Q: The target is the mRNA interferase MqsR from Enterobacterales: MEKRTPHTRLSILKNMARNGLVSITNTALISASQIGFRSKQDLLEVVMALNTSDFYKSMTAHHDHTIWHEVYRPIYRGQPLYIKFIVSGNLLIVSFKEL

The starting nanobody, numbered sequentially along its chain, is: QVQLQESGGGLVQPGGSLRLSCAASGSTSGIRATGWYRQVPGKERELVATIESGGRTYFADSARGRFTISRGNAKNTVYLQMNNLKPEDTAVYYCWSLLRNSPPPITWGQGTQVTVSS

Folding the sequences together gives this model.
């Protein structure tokens, strides 16, 4: 299932980030490090800089339609990025890479 | 779909100037940003400059203070003005545009050669 509107509002994602309710997968950490984002704080700064216009799509996980992925494609310091979240009580960053 | 056509490359002496153009055609209302990468053979490409649809700009440290990026009056052409060129600026320059809702999310021009040599 896929839609062009957020499943979870950006303000809620940012509130989770602000309150320390954020985890990052190893895959996202590795890809982020390869493009110069080497700490959790570096990634959180990008999250806090997101605008609603950066939103791309929401989609359900293949194996569990109750799990929603939120995709953002921001331009951060001139660099186009691809960022994917899962929201399920906390904010999980599952992709963080250059477009 | 959006297509990008680059122009303005060439051979210049150190200290010279060039103006690169990136003309967009097609569904251009969906462009979120346009910018320039450059690539020297055998090396990874380097972001040079970006202009967002709202007018915000960014410059890599290597370009800051020497290059400017602007959009033409019709907003379908982006210019990279390169001043005080150095041999280190020699590369193929590629324009790119980030698209809001199109696969692929980024479209690229063919590249234009800039050579700075005495």
């Amino acid at each position: 299932m896929e839609k062009r509107t957020p499943h979870t509002r950006l303000s809620i994602l940012k509130n989770m980030a602000r309150n320390g309710l954020v985890s990052i997968t190893n895959t996202a950490l590795i890809s982020a490090s390869q493009i110069g984002f080497r700490s959790k704080q570096d990634l959180l700064e990008v999250v806090m800089a997101l605008n609603t216009s950066d939103f791309y799509k929401s989609m359900t996980a293949h194996h569990d339609h109750t799990i929603w992925h939120e995709v953002y494609r921001p331009i951060y310091r001139g660099q186009p990025l691809y960022i994917k979240f899962i929201v399920s009580g906390n904010l999980l960053i599952v992709s963080f890479k250059e477009l | 779909q959006v297509q990008l056509q680059e122009s303005g490359g060439g051979l210049v002496q150190p200290g010279g100037s060039l103006r690169l153009s990136c003309a967009a055609s097609g569904s251009t209302s969906g462009i979120r940003a346009t910018g320039w990468y450059r690539q020297v053979p055998g090396k990874e490409r380097e972001l040079v400059a970006t202009i967002e649809s709202g007018g915000r700009t960014y410059f890599a440290d290597s370009a800051r203070g020497r290059f400017t990026i602007s959009r033409g009056n019709a907003k379908n052409t982006v210019y990279l003005q390169m001043n005080n060129l150095k041999p280190e600026d020699t590369a193929v320059y590629y324009c790119w545009s980030l698209l809001r809702n199109s696969p692929p999310p980024i479209t690229w021009g063919q590249g234009t050669q800039v050579t700075v040599s005495s």

A: Every structure and binding outcome here is computed, not measured.

Q: Round 1 makes Tyr58Phe/Ser102Asn, in the binder's CDR2 and CDR3 loops. What happens?

A: The modelled interaction gets much weaker, so the starting design remains the baseline. Binder Tyr58 lies against target Arg77 and Gly78, while Ser102 only brushes target Arg73. Phenylalanine keeps the ring but drops the hydroxyl, and asparagine adds a larger polar group. The variant cannot be placed reliably on the target, so its contacts offer no explanation.

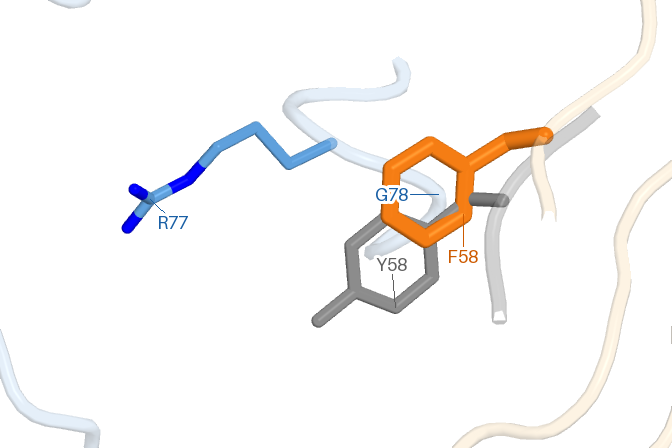
Tyr58Phe beside target Arg77 and Gly78, with the old side chain in gray, the new one in orange and target residues in blue. These views use one predicted model apiece and draw its polar contacts as dashes; the text follows the consensus of the predictions, so the two can differ.

Q: Round 2 tries Tyr58Phe/Leu99Gly. How does that compare?

A: It is predicted to bind worse than the baseline, again with no dependable placement. Binder Leu99, in CDR3, hydrogen bonds to target Arg73 through its backbone. Glycine could keep that bond, but its flexibility may loosen the loop. Both rounds remove the Tyr58 hydroxyl, though neither tests that alone.

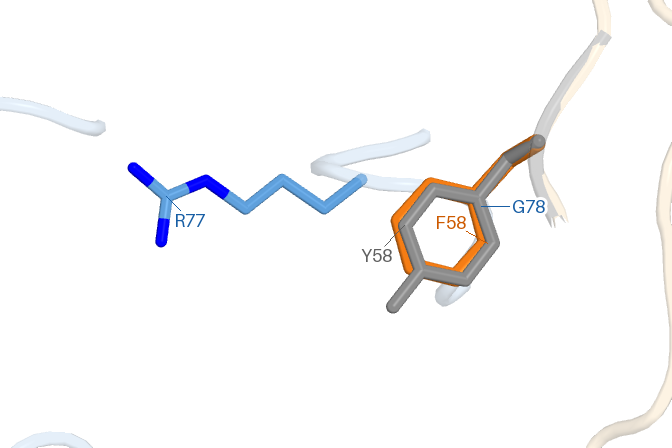
Tyr58Phe overlaid on the earlier design's pose, near target Arg77 and Gly78.

Q: What about Gly54Ser/Leu98Phe in round 3?

A: Computed binding goes up sharply, and both edits enter the baseline. In CDR3, Leu98 touches only target Ile75, whereas Phe98 reaches target Arg73, Ile75, Pro80 and Leu99. A broad ring plausibly covers this largely nonpolar patch better. Ser54, in CDR2, makes no lasting contact, although its contribution cannot be separated out.

The arginines also trade roles. Binder Arg100 settles against target Ser53 and Asp54 and hydrogen bonds to the Ser53 backbone, while binder Arg32 gives up its salt bridge to Asp54 and its bond to the Arg73 backbone. Framework Leu47 loses touch with target Gly78.

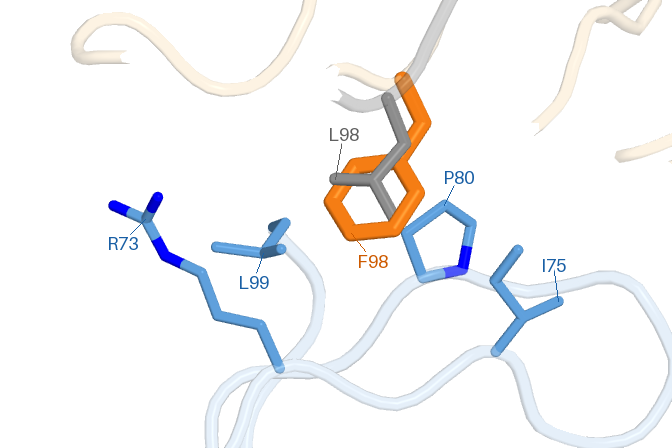
Leu98Phe among target Arg73, Ile75, Pro80 and Leu99.

Q: Round 4 puts Phe98Leu/Arg100Lys into CDR3. What is the result?

A: A large predicted loss. Leu98 again contacts only target Ile75. Arg100 has a salt bridge to target Asp54 and hydrogen bonds to target Ser53 and Arg73, but Lys100 merely grazes target Tyr56. Lysine keeps the charge without arginine's flat array of hydrogen bond donors, which may matter here. Binder Arg32 and Leu47 recover their earlier contacts, evidently without making up the difference.

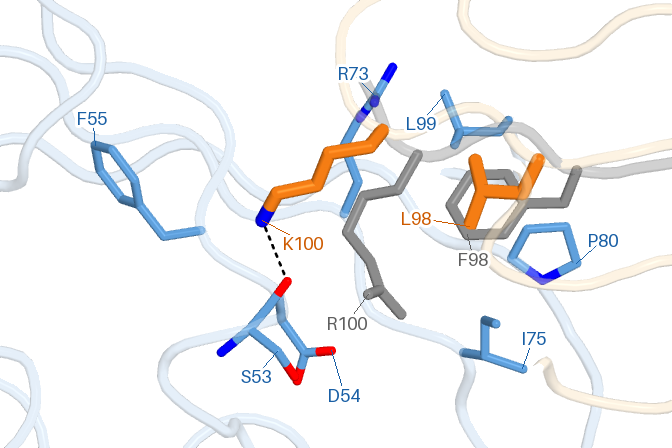
Phe98Leu/Arg100Lys with target Ser53, Asp54, Arg73, Ile75, Pro80 and Leu99.

Q: How does round 5, Arg32Thr/Tyr58Ala, fare?

A: It is strongly disfavored by the calculation. Position 32, in CDR1, only skims target Ile75 with either side chain. Ala58 still meets target Arg77 but no longer Gly78, and binder Arg100 loses its bond to target Ser53. A methyl group probably covers too little of this target loop, though the threonine may share responsibility.

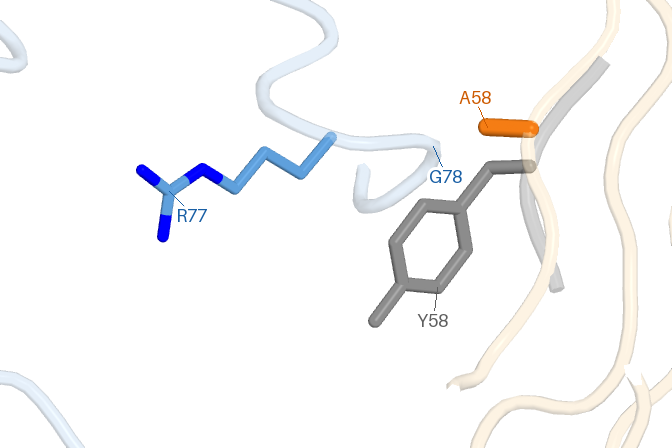
Tyr58Ala next to target Arg77 and Gly78.

Q: And Ala33Phe/Pro103Val in round 6?

A: Computed binding goes down steeply, and no reliable arrangement emerges. In the baseline, Ala33 of CDR1 lightly touches target Ile75, and Pro103 of CDR3 lightly touches target Tyr56. Light contact need not mean spare room: phenylalanine may crowd the interface, and replacing proline may relax a useful loop shape.

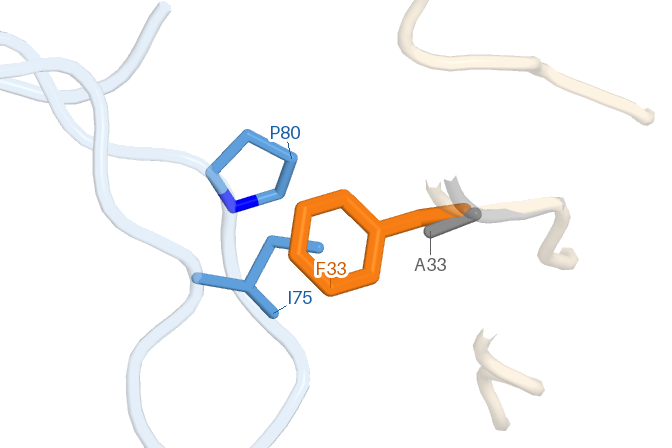
Ala33Phe superimposed on the earlier design's pose, by target Ile75 and Pro80.

Q: Round 7 brings Arg100Asn/Ser102Trp. What does that do?

A: The modelled interaction gets weaker. Asn100 keeps a backbone hydrogen bond to target Arg73 but, being short and neutral, loses the links to target Ser53 and Asp54. Trp102 finds no stable partner, and the backbone bond from Ser102 to Arg73 disappears. Binder Arg32 returns to Asp54 and Arg73, yet the baseline stays ahead.

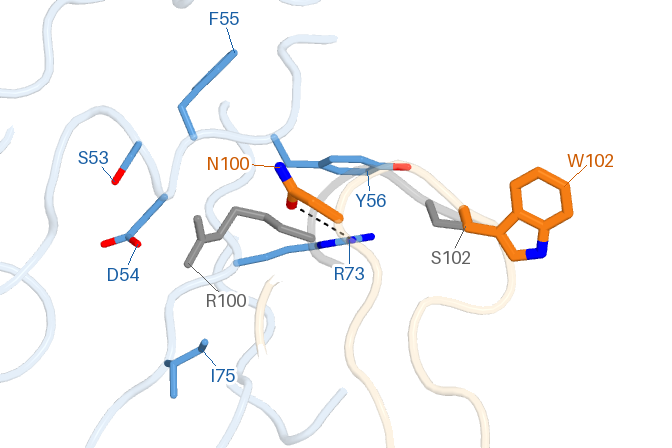
Arg100Asn/Ser102Trp near target Ser53, Asp54, Tyr56 and Arg73.

Q: What comes of Phe98Val/Pro105Trp, both in CDR3, in round 8?

A: The variant is predicted to bind much worse. Val98 retains target Pro80 and Leu99 but misses Arg73 and Ile75. Trp105 keeps proline's contacts with target Arg73 and Leu99, adds Tyr56 and Tyr82, and hydrogen bonds to Tyr56. Meanwhile binder Arg100 loses contacts with target Ser53 and Asp54 as binder Arg32 regains its salt bridge. The tryptophan's extra reach apparently cannot offset the smaller residue at 98, the loss of proline's rigidity, or both.

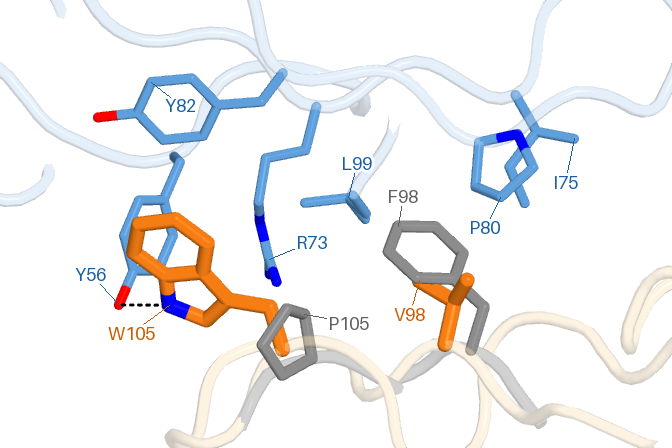
Phe98Val/Pro105Trp with target Tyr56, Arg73, Ile75, Pro80, Tyr82 and Leu99.

Q: Round 9 is Tyr58Pro/Arg100Lys. Which way does it go?

A: Toward a large predicted loss. Pro58 still lies against target Arg77 and Gly78, though proline may strain the local backbone. Lys100 keeps only a backbone bond to target Arg73, leaving target Asp54 to binder Arg32. Binder Phe98 also loses target Pro80, and Ser102 its bond to Arg73, suggesting that the disturbance spreads along CDR3.

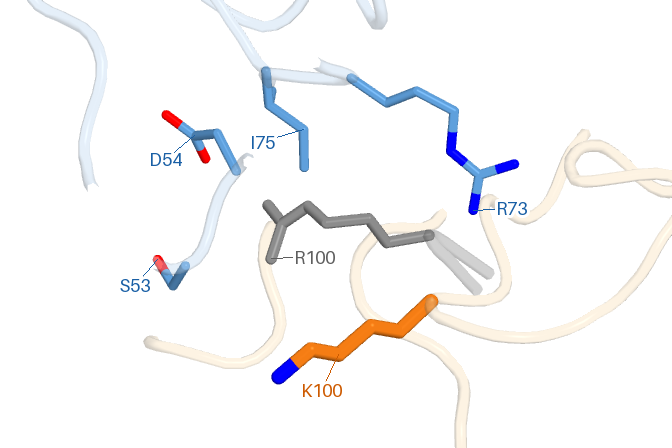
Arg100Lys beside target Ser53, Asp54, Arg73 and Ile75.

Q: Round 10 makes Ser102Met/Pro104Asp in CDR3. What happens?

A: It is predicted to bind better, and both edits join the baseline. Met102 makes the same backbone bond to target Arg73 as serine, and neither proline nor aspartate at 104 holds a steady contact. Binder Leu47 regains target Gly78, while Arg100 loses its packing against target Ser53 and Asp54 and its own backbone's bond to Arg73. These contacts do not explain the gain; a change in the loop's preferred shape is one possibility.

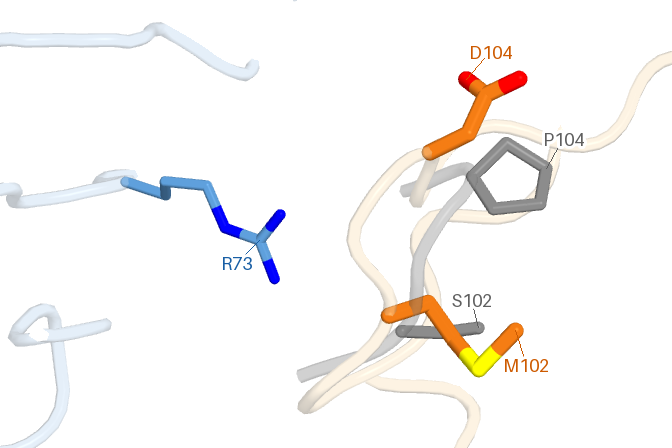
Ser102Met/Pro104Asp near target Arg73.

Q: How about Glu52Val/Asn101Glu in round 11?

A: The calculation strongly disfavors it and leaves its placement uncertain. In the baseline, Glu52 of CDR2 rests on target Ile75, and Asn101 of CDR3 lies against target Arg4 and hydrogen bonds to it. Valine beside isoleucine and glutamate beside arginine both sound compatible, but matching chemistry may not be enough when side chain length and branching change.

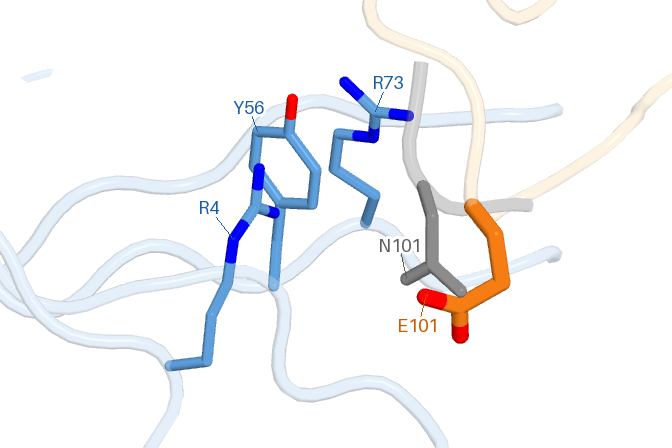
Asn101Glu with target Arg4, Tyr56 and Arg73.

Q: Round 12 tries Tyr58Leu/Leu99Tyr. What is the outcome?

A: Computed binding goes down a long way, with no trustworthy structure to inspect. Leucine at 58 removes the flat ring that meets target Arg77 and Gly78. Binder Leu99 now only brushes target Arg73, so tyrosine there may add bulk where it has little use.

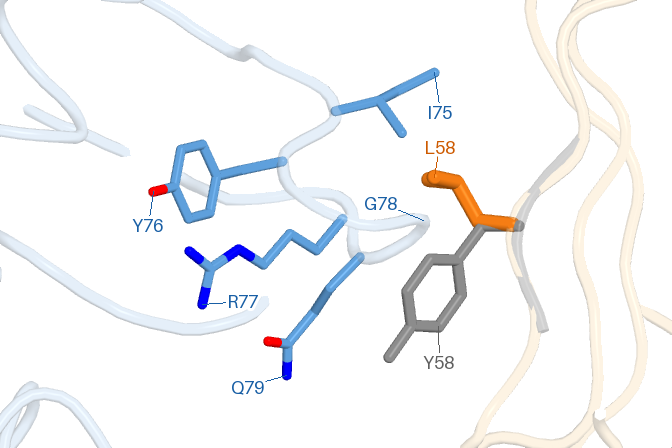
Tyr58Leu overlaid on the earlier design's pose, along target Ile75 to Gln79.

Q: And round 13, with Glu52Asp/Tyr58Ser in CDR2?

A: The modelled interaction gets far weaker, and the binding geometry is unresolved. Aspartate keeps glutamate's charge with less reach toward target Ile75. Serine keeps a hydroxyl without the ring that lies on target Arg77 and Gly78. Shortening both may leave this stretch of the target poorly covered.

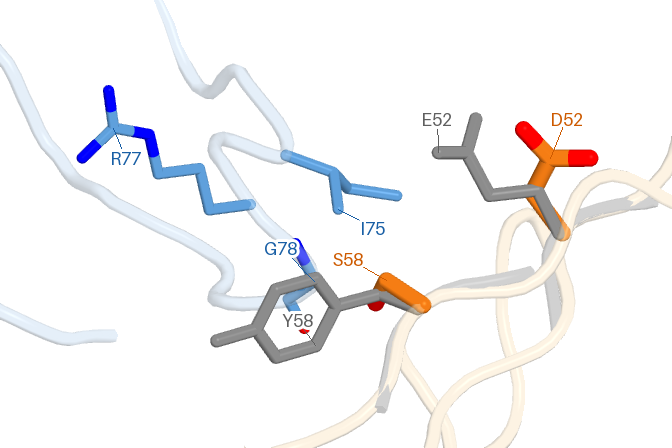
Glu52Asp/Tyr58Ser placed on the earlier design's pose, with target Ile75, Arg77 and Gly78.

Q: What does Arg32Gly/Tyr58Arg do in round 14?

A: It gives a large predicted loss and no convincing placement. In the current baseline, Arg32 forms a salt bridge with target Asp54, bonds to the backbone of target Arg73 and touches Ile75. Glycine has no side chain to do any of this. Arg58 would also bring a positive charge close to target Arg77, which could repel it.

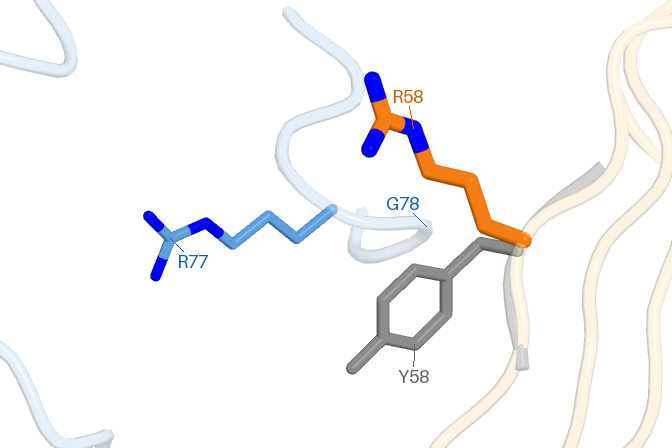
Tyr58Arg superimposed on the earlier design's pose, beside target Arg77 and Gly78.

Q: Round 15 is Asn101Gly/Met102Pro. How does it fare?

A: It is predicted to bind much worse. Gly101 loses the hydrogen bond and packing with target Arg4, and Pro102 loses the backbone bond to target Arg73; both now just graze Arg73. Proline has no backbone NH and restricts the chain's angles, either of which could account for that broken bond. Binder Leu47 also slips off target Gly78.

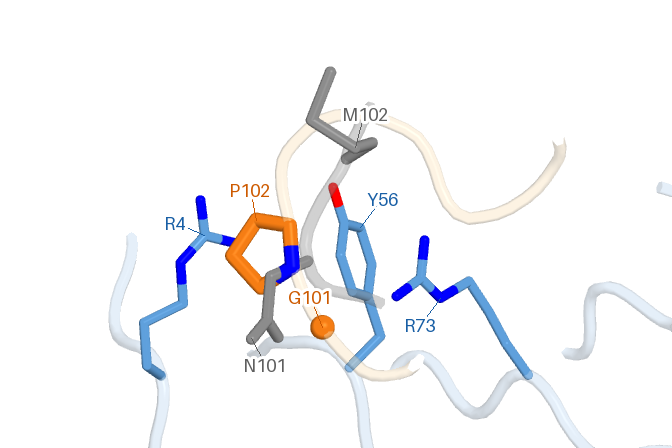
Asn101Gly/Met102Pro near target Arg4, Tyr56 and Arg73.

Q: What about Glu52Arg/Phe98Leu in round 16?

A: It is heavily disfavored by the calculation, so the baseline stands. Arg52 still touches target Ile75 despite the reversed charge. Leu98 keeps Ile75 too, but gives up target Arg73, Pro80 and Leu99. That fits a preference for a ring at 98, although the arginine may carry its own cost.

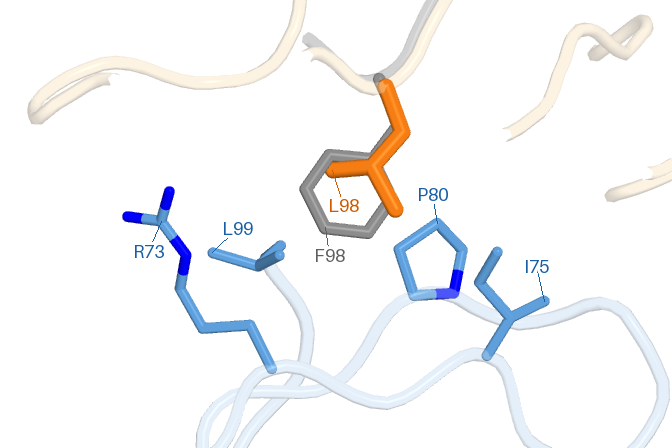
Phe98Leu among target Arg73, Ile75, Pro80 and Leu99.

Q: Which design comes out best overall?

A: The round 10 design, carrying Gly54Ser/Leu98Phe/Ser102Met/Pro104Asp. It is predicted to bind far better than the start, with moderate confidence in the modelled interface. Its sequence is: QVQLQESGGGLVQPGGSLRLSCAASGSTSGIRATGWYRQVPGKERELVATIESSGRTYFADSARGRFTISRGNAKNTVYLQMNNLKPEDTAVYYCWSFLRNMPDPITWGQGTQVTVSS

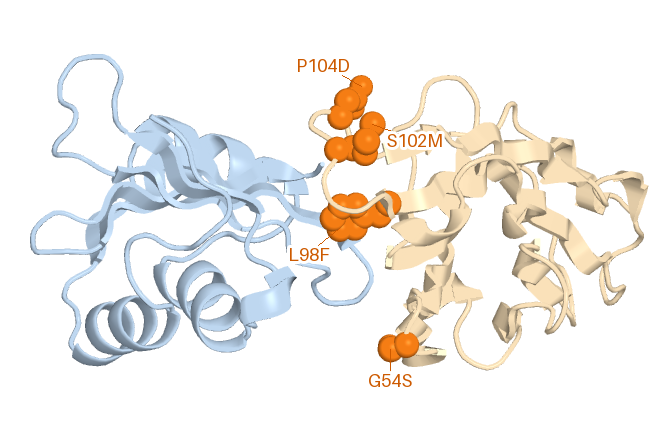
The whole final complex, with the target in pale blue, the binder in pale orange and side chains that differ from the start as orange spheres.

Q: What does this target want from a binder?

A: The predictions favor broad coverage of target Arg73, Ile75, Pro80 and Leu99, with phenylalanine at binder position 98 supported by Trp96, Pro105 and Ile106. They also favor keeping Tyr58 against target Arg77 and Gly78, with binder Leu47 and Thr50 alongside, and Glu52 against target Ile75.

Polar contacts surround this patch. Binder Arg32 pairs with target Asp54, a role Arg100 fills in an earlier baseline, so both arginines look worth keeping. Asn101 bonds to target Arg4, the backbone at 102 bonds to target Arg73, and framework Tyr37 and Arg45 engage target Glu98.

The calculation disfavors variants with smaller aliphatic residues at 98, replacements for Tyr58 or Glu52, bulk at 33, or glycine and proline at 101 and 102. Because every round changes a pair of residues, each preference for a single position remains an inference.